# Shaping a nanobody interface against pyridoxamine 5'-phosphate oxidase

The target is a pyridoxamine 5'-phosphate oxidase from Streptomycetaceae, possibly a single domain of it. The site combines a helix bearing arginines and leucines with neighboring strands and loops.

Target sequence: MSTTDSHPGPPGGPRGTIGPSPASRSEATIDAMKPDQIPSADTSPLDERQCLRLLAATRVGRVVYTVGALPAVLPTRYRLDADGSVLLSAAAGSELVRAVSGALVAFEAGEVSESDGSGWSVTVLGRADVTEARTPHEPAGLRRPGQVCIRIHAELVTGRLLPNAGAGRP

Starting nanobody: QLQLVESGGGLVQAGGSMRLSCAASGTISDSIVGWHRQAPGKQRELVAKIFGSFTKYDDSVKGRFTISRDNTKNTVYLQMNSLKVEDTAVYYCAAIEVDDPPRTYWGQGTQVTVSS

The predicted pose of the binder on its target:
């Protein structure tokens, strides 16, 4: 759903600001020779390595899936596996497990800075598998009864860097 | 293996300023780099982090500390102004890489002591 366009990533104003920061008021306007080449203040795209780094640095995201033809969003803890897959733990009989098994789902993680509104968002789109395999942290022979692992394959990874919200003056 | 080396710590009077540097042995332009600190008897806590143009600060340092990066030198800085005695801690640089498996690389730390 949020994979087609990079929404604007405005260039940030100068850094080093205190709390909410007003954008720089003055545009240096000398030689406006390239009006159509001014970078948009919109979000900027992230490449796959940047996206994976952000996912690895974060522990909570959201699964976006379908239940009864309706969209659902569930916040969940996760881990990133070595192959870039997103790993979740869930109760074996849960609605989540039944709804995502073999389905195409999305997973999103993101962060926003309260001080200037800048942030990032990464979406992983892929098929979800359910396995009885133990989590990567679990020693051999230790299994949690009634829990399963959901693996969301990283078939498409996209991300955006949100600019400082004060850069353009609201 | 990525290596991080902090420098710039030392003794400073309250109200003073200090800049810490974290030099990396490899390219960190696409990495999440953070400064953490550990005061005596406390747990290590995030102070500031940077990724691209995104920065985030702990509330206790907002407006006084600024994190920045020089990609040509593979170095991240922490400019600390208006220092307080409670800023006294060992400051650590950390960077996240998506090696196989992903991991966080830490520096050895640099002591910052703020005297009243």
């Amino acid at each position: 759903m949020s994979t087609t366009d990079s929404h604007p990533g405005p260039p940030g104003g100068p850094r080093g600001t205190i709390g909410p920061s007003p954008a720089s008021r003055s545009e240096a306007t000398i030689d406006a020779m390239k009006p159509d080449q001014i970078p948009s203040a919109d979000t900027s795209p992230l490449d796959e390595r940047q996206c994976l780094r952000l996912l690895a640095a974060t522990r909570v995201g959201r699964v976006v899936y379908t239940v009864g033809a309706l969209p659902a969003v569930l916040p969940t803890r996760y881990r990133l596996d070595a192959d870039g897959s997103v790993l979740l733990s869930a109760a074996a009989g849960s609605e989540l497990v039944r709804a995502v098994s073999g389905a195409l789902v999305a997973f999103e993680a993101g962060e926003v800075s309260e001080s200037d509104g800048s942030g990032w968002s990464v979406t992983v789109l892929g098929r979800a598998d359910v396995t009885e395999a133990r989590t990567p942290h679990e020693p051999a022979g230790l299994r949690r009864p009634g829990q399963v692992c959901i693996r969301i394959h990283a078939e498409l990874v996209t991300g955006r860097l949100l600019p400082n919200a004060g850069a353009g003056r609201p | 293996q990525l290596q991080l080396v902090e420098s710039g710590g030392g003794l400073v009077q309250a109200g003073g300023s200090m800049r810490l540097s974290c030099a990396a042995s490899g390219t960190i332009s696409d990495s999440i780099v953070g400064w953490h600190r550990q005061a005596p008897g406390k747990q290590r806590e995030l102070v500031a982090k940077i990724f691209g143009s995104f920065t985030k600060y702990d509330d206790s340092v907002k407006g006084r500390f600024t994190i920045s990066r020089d990609n040509t030198k593979n170095t991240v800085y922490l400019q600390m102004n208006s220092l307080k005695v409670e800023d006294t801690a060992v400051y650590y640089c950390a960077a996240i890489e998506v090696d196989d498996p992903p991991r966080t690389y830490w520096g050895q730390g640099t002591q910052v002591t703020v005297s009243s």

All structures and binding outcomes here are predicted by computation, and none has been measured. Numbering is sequential along each chain, without an antibody scheme. Every replacement is in the binder, and each variant is compared with the reference, the best design so far.

## Variant 1

S31->W and E97->W replace a CDR1 serine that grazes target R53 and a CDR3 glutamate that forms a salt bridge with it. The variant greatly underperforms the starting design in silico. It has no reliable pose, perhaps because of the lost charge pair or the added bulk.

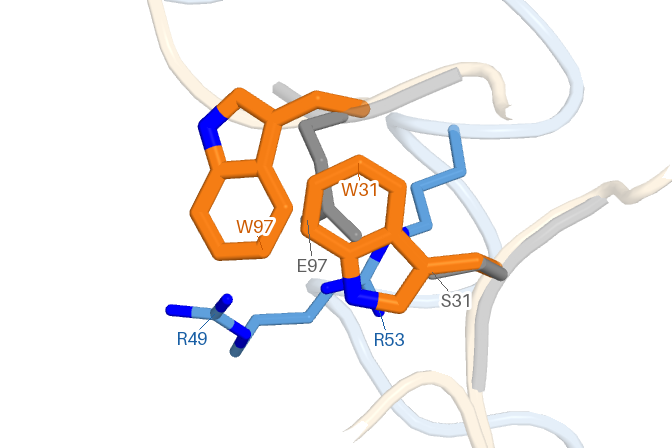
E97->W and S31->W are overlaid on the reference pose, with old side chains gray, new ones orange, and target R49 and R53 blue. Each close-up shows one of several predicted models, with close polar atoms joined by dashes; the text counts only contacts that most of the models share.

## Variant 2

P101->K and P102->V replace CDR3 prolines, the first without a steady contact, the second resting on target A56. The pair is predicted to be strongly beneficial and enters the reference. Both new residues meet target A82, and V102 also touches target L80 and makes a backbone-to-backbone hydrogen bond with A82. Removing prolines may free the main chain for this pairing.

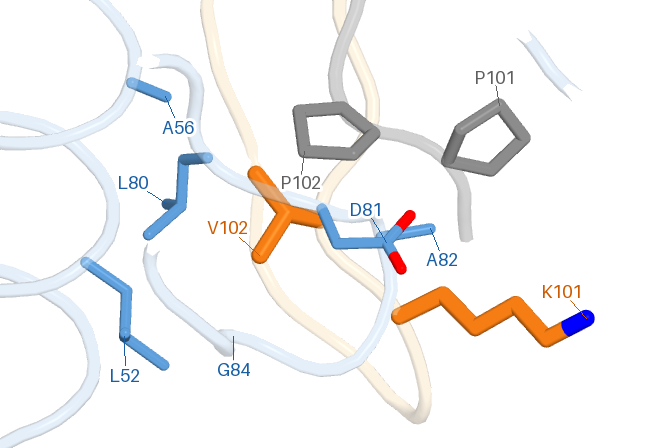
P102->V and P101->K appear beside target A56, L80 and A82.

## Variant 3

I96->Q and D99->G alter CDR3, where I96 lies against target R53, A56 and A57, and D99 skims target R49. The prediction is strongly deleterious, with no dependable pose. Glutamine may suit the alanine patch poorly, and glycine may loosen the loop.

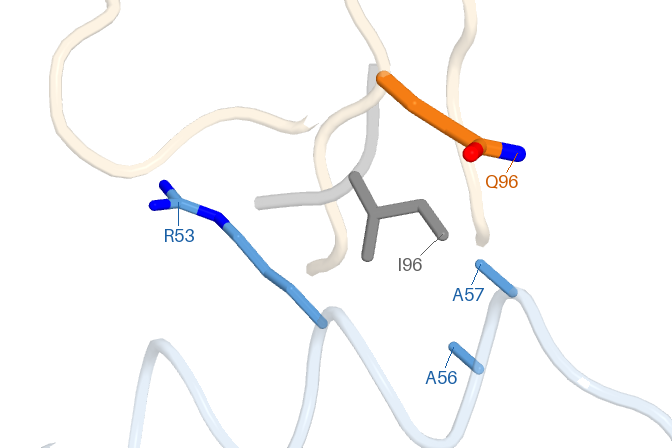
I96->Q is shown with target R53, A56 and A57.

## Variant 4

F54->V and K56->R change CDR2. F54 covers target E111 to S113 and S118 to W120, while K56 only brushes E111 and V112. This variant underperforms in silico by a wide margin. R56 forms a salt bridge with target E111, but V54 scarcely reaches the surface, suggesting that these strands need a broad ring.

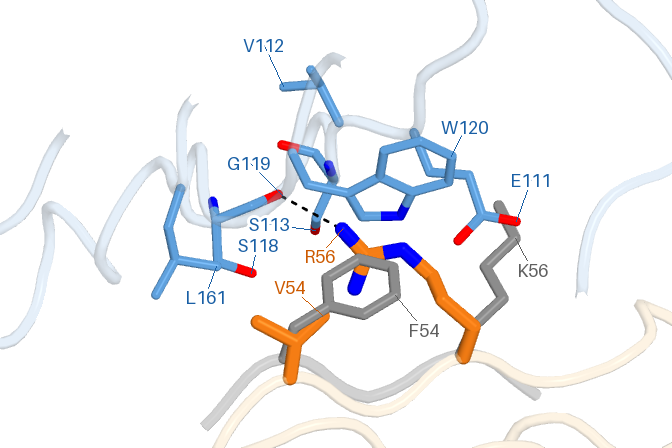
F54->V and K56->R face target E111, S113, G119 and W120.

## Variant 5

G52->K replaces a CDR2 glycine lacking steady contacts, and K101->G removes a side chain lying on target A82. The combination is predicted to be neutral, so the reference stays. K52 reaches target L161 while G101 nearly loses A82; these effects may be small or may cancel.

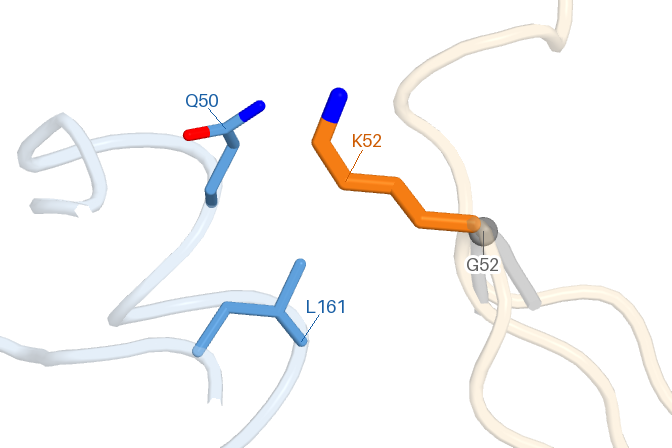
G52->K is drawn with target Q50 and L161.

## Variant 6

V98->W and V102->Q replace CDR3 valines that contact target R49 and L52, and target L80 and A82, respectively. The computed effect is strongly deleterious, and no convincing pose emerges. Compact nonpolar side chains may fit here better than bulky or polar ones.

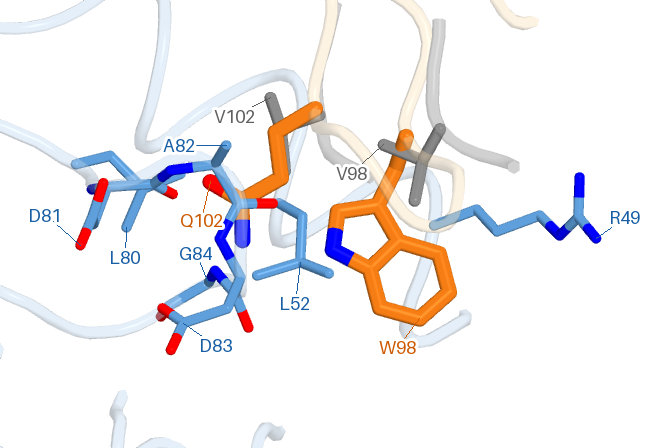
V98->W and V102->Q are overlaid on the reference pose near target R49, L52, L80 and A82.

## Variant 7

F51->R and T55->S alter CDR2, where F51 nestles among target L46, Q50, L54 and L161, and T55 grazes target S113. The variant underperforms severely in silico and cannot be placed with confidence. Burying a charge among leucines is a plausible cause.

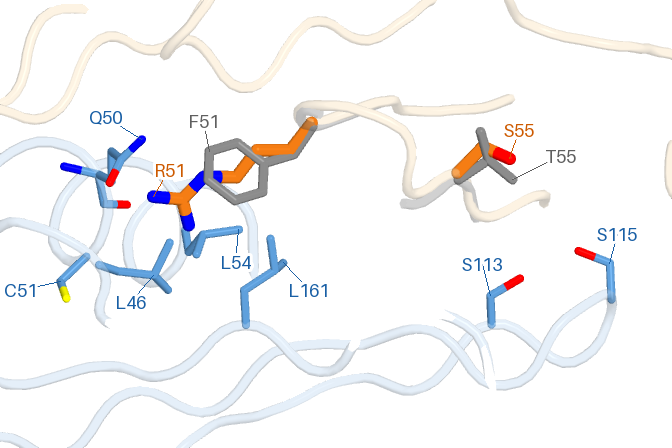
F51->R and T55->S are overlaid on the reference pose near target L46, L54, S113 and L161.

## Variant 8

D30->F replaces a CDR1 residue with a backbone hydrogen bond to target R53, and F54->Y adds a hydroxyl to the ring covering the target strands. Together they are predicted to be strongly deleterious. The pose shifts: Y54 hydrogen-bonds to target E111 but covers less surface, and binder K62 loses its salt bridge to target E114. Losing an acid beside the arginine-bearing helix may contribute.

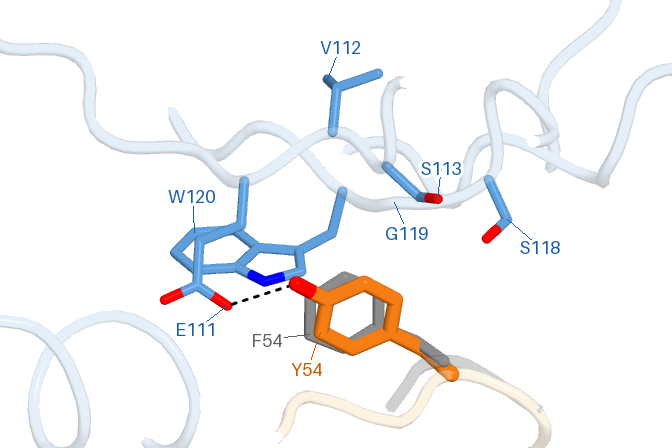
F54->Y is shown against target E111 to S113 and S118 to W120.

## Variant 9

S31->R, at the serine grazing target R53, accompanies F54->Y over the target strands. This variant outperforms the reference in silico and takes its place. Y54 keeps the phenylalanine's contacts, and R31 lies against target R53 despite like charges there and at target R49. Binder D30 gains a salt bridge with R53, which may offset the repulsion, and binder F51 reaches target W120.

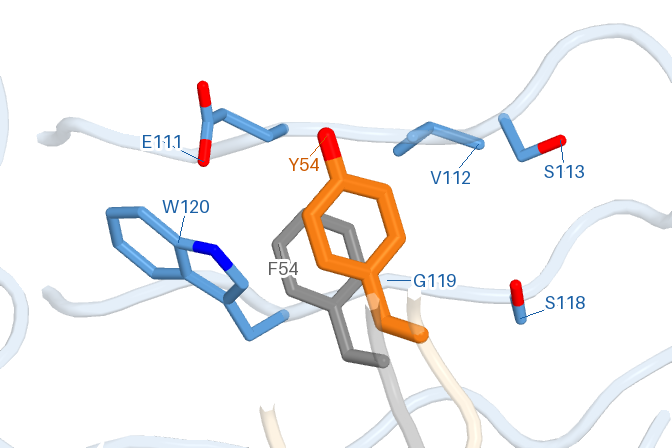
F54->Y appears with target E111, S113, S118 and W120.

## Variant 10

I32->V shortens a CDR1 side chain touching target L54 and A57, while Y54->F removes the hydroxyl from the ring on the strands. The prediction is neutral, and the reference keeps I32 and Y54. V32 adds contact with target R53, and F54 covers nearly the same surface. The rings seem interchangeable, hinting that R31 supplies the preceding gain, though it is not tested alone.

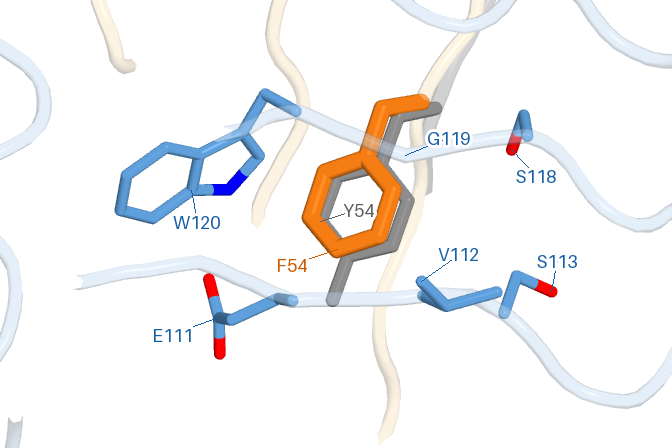
Y54->F appears with target E111, S113, S118 and W120.

## Variant 11

S53->H and K56->Y alter CDR2, where S53 brushes target S118, P163 and N164, and K56 now forms a salt bridge with target E111. In silico, the variant greatly underperforms. H53 only grazes S118 and Y56 has no steady partner, so the lost charge pair is a likely cause.

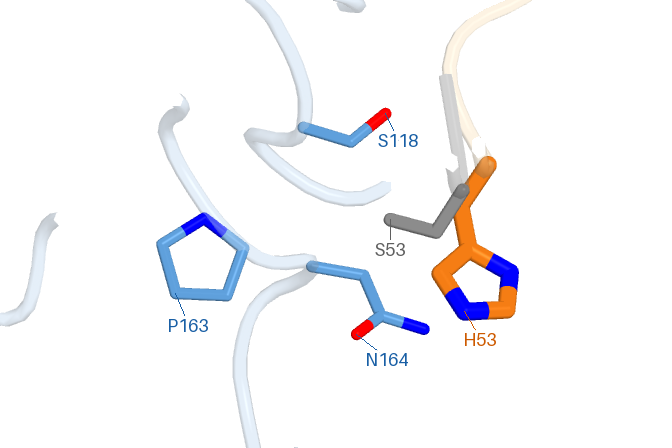
S53->H is drawn with target S118, P163 and N164.

## Variant 12

D30->N and D99->A remove acids: D30 touches target Q50 and pairs with target R53, while D99 skims target A82. They are predicted to be strongly deleterious, leaving no trustworthy pose. Asparagine roughly preserves aspartate's shape, so charge may be what matters.

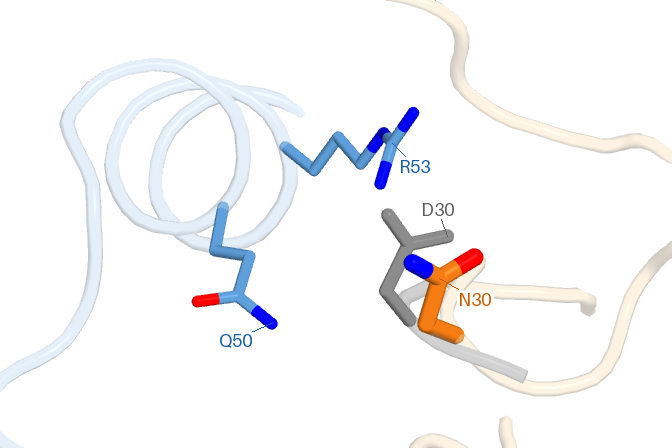
D30->N is shown beside target Q50 and R53.

## Variant 13

K49->H and F51->L replace the CDR2 lysine paired with target E111 and the ring contacting target L46, L54, W120 and L161. The variant falls far below the reference in silico. H49 offers E111 only a hydrogen bond, and L51 no longer reaches L46. Weaker electrostatics and looser packing may both contribute.

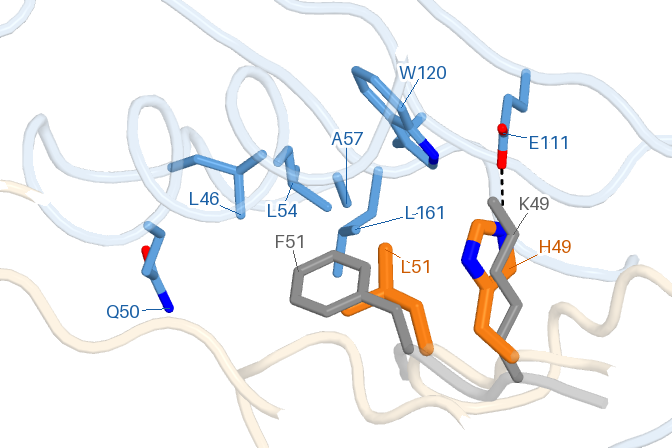
F51->L and K49->H appear among target L46, L54, E111, W120 and L161.

## Variant 14

R31->Y and Y54->R exchange the arginine lying on target R53 and the tyrosine spanning the target strands. The swap is predicted to be highly deleterious, and the pose becomes uncertain. Arginine may be a poor substitute for the broad aromatic face.

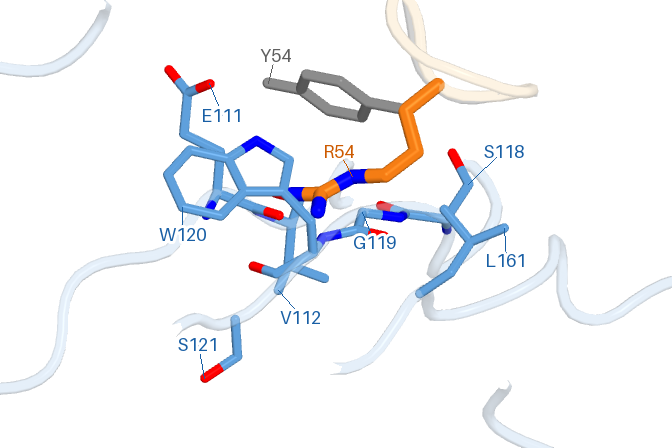
Y54->R is overlaid on the reference pose near target E111, G119 and W120.

## Variant 15

D30->T removes the acid paired with target R53, and K101->L replaces a lysine now only grazing target A82. The variant underperforms sharply in silico, without a reliable pose. This again suggests a need for aspartate, although the leucine may share responsibility.

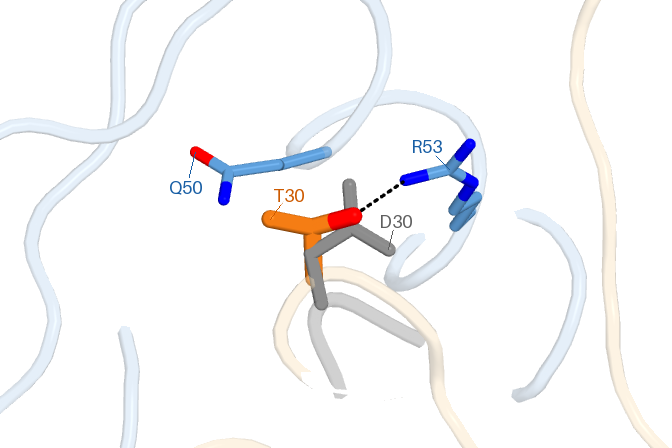
D30->T is shown beside target Q50 and R53.

## Variant 16

F51->H changes the ring in the target's leucine patch, and E97->R reverses a charge paired with target R49 and R53. The predicted effect is strongly deleterious, with no settled placement. Histidine may be too polar for the patch, and R97 probably repels the arginines.

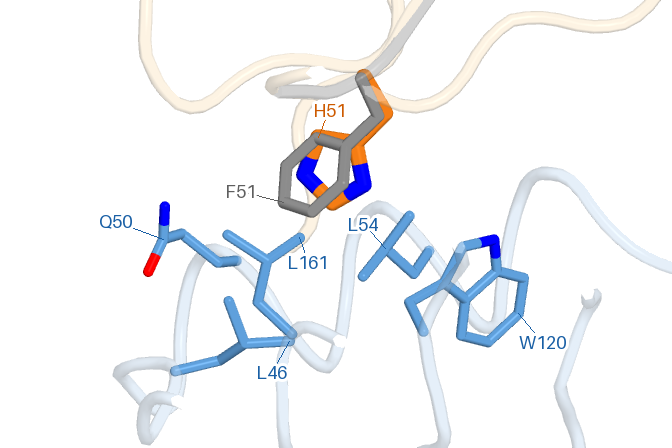
F51->H is overlaid on the reference pose among target L46, L54, W120 and L161.

## Variant 17

F51->Y adds a hydroxyl to the ring among the target leucines, and D99->E lengthens an acid skimming target A82. Though conservative, the pair greatly underperforms in silico. No credible pose is available to explain why, but burying a hydroxyl could be costly.

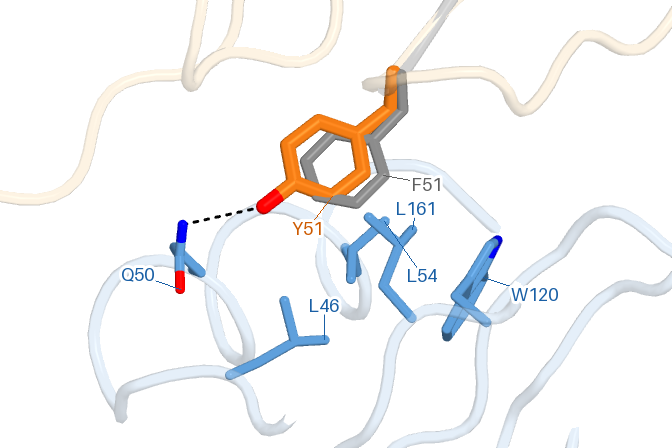
F51->Y is drawn with target L46, L54, W120 and L161.

## What the target wants from a binder

Variant 9 is the best design and greatly outperforms the start in silico. It carries S31->R, F54->Y, P101->K and P102->V.

Final sequence: QLQLVESGGGLVQAGGSMRLSCAASGTISDRIVGWHRQAPGKQRELVAKIFGSYTKYDDSVKGRFTISRDNTKNTVYLQMNSLKVEDTAVYYCAAIEVDDKVRTYWGQGTQVTVSS

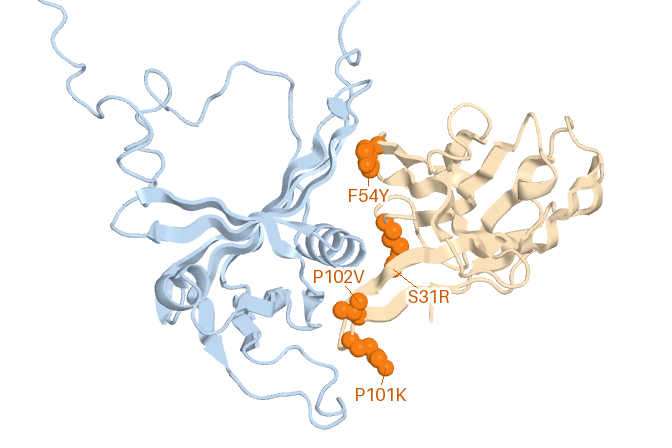
The final complex shows the target in pale blue, the binder in pale orange, and side chains differing from the start as orange spheres.

Because the replacements come in pairs, preferences at single positions are inferences. The predictions favor phenylalanine at binder position 51 for the target's leucine patch, and phenylalanine or tyrosine at 54 across the strands. They also favor complementary charges: binder D30 and E97 facing the helix arginines, and binder K49 and K56 facing target E111. Binder R31 is accommodated alongside those acids.

Aliphatic side chains at binder positions 32, 96, 98 and 102 complete the modelled interface, with a CDR3 tip free of prolines pairing its backbone with target A82. The predictions argue against removing the paired charges, making position 51 smaller or more polar, losing the ring at 54, or putting bulky or polar residues at the nonpolar CDR3 contacts.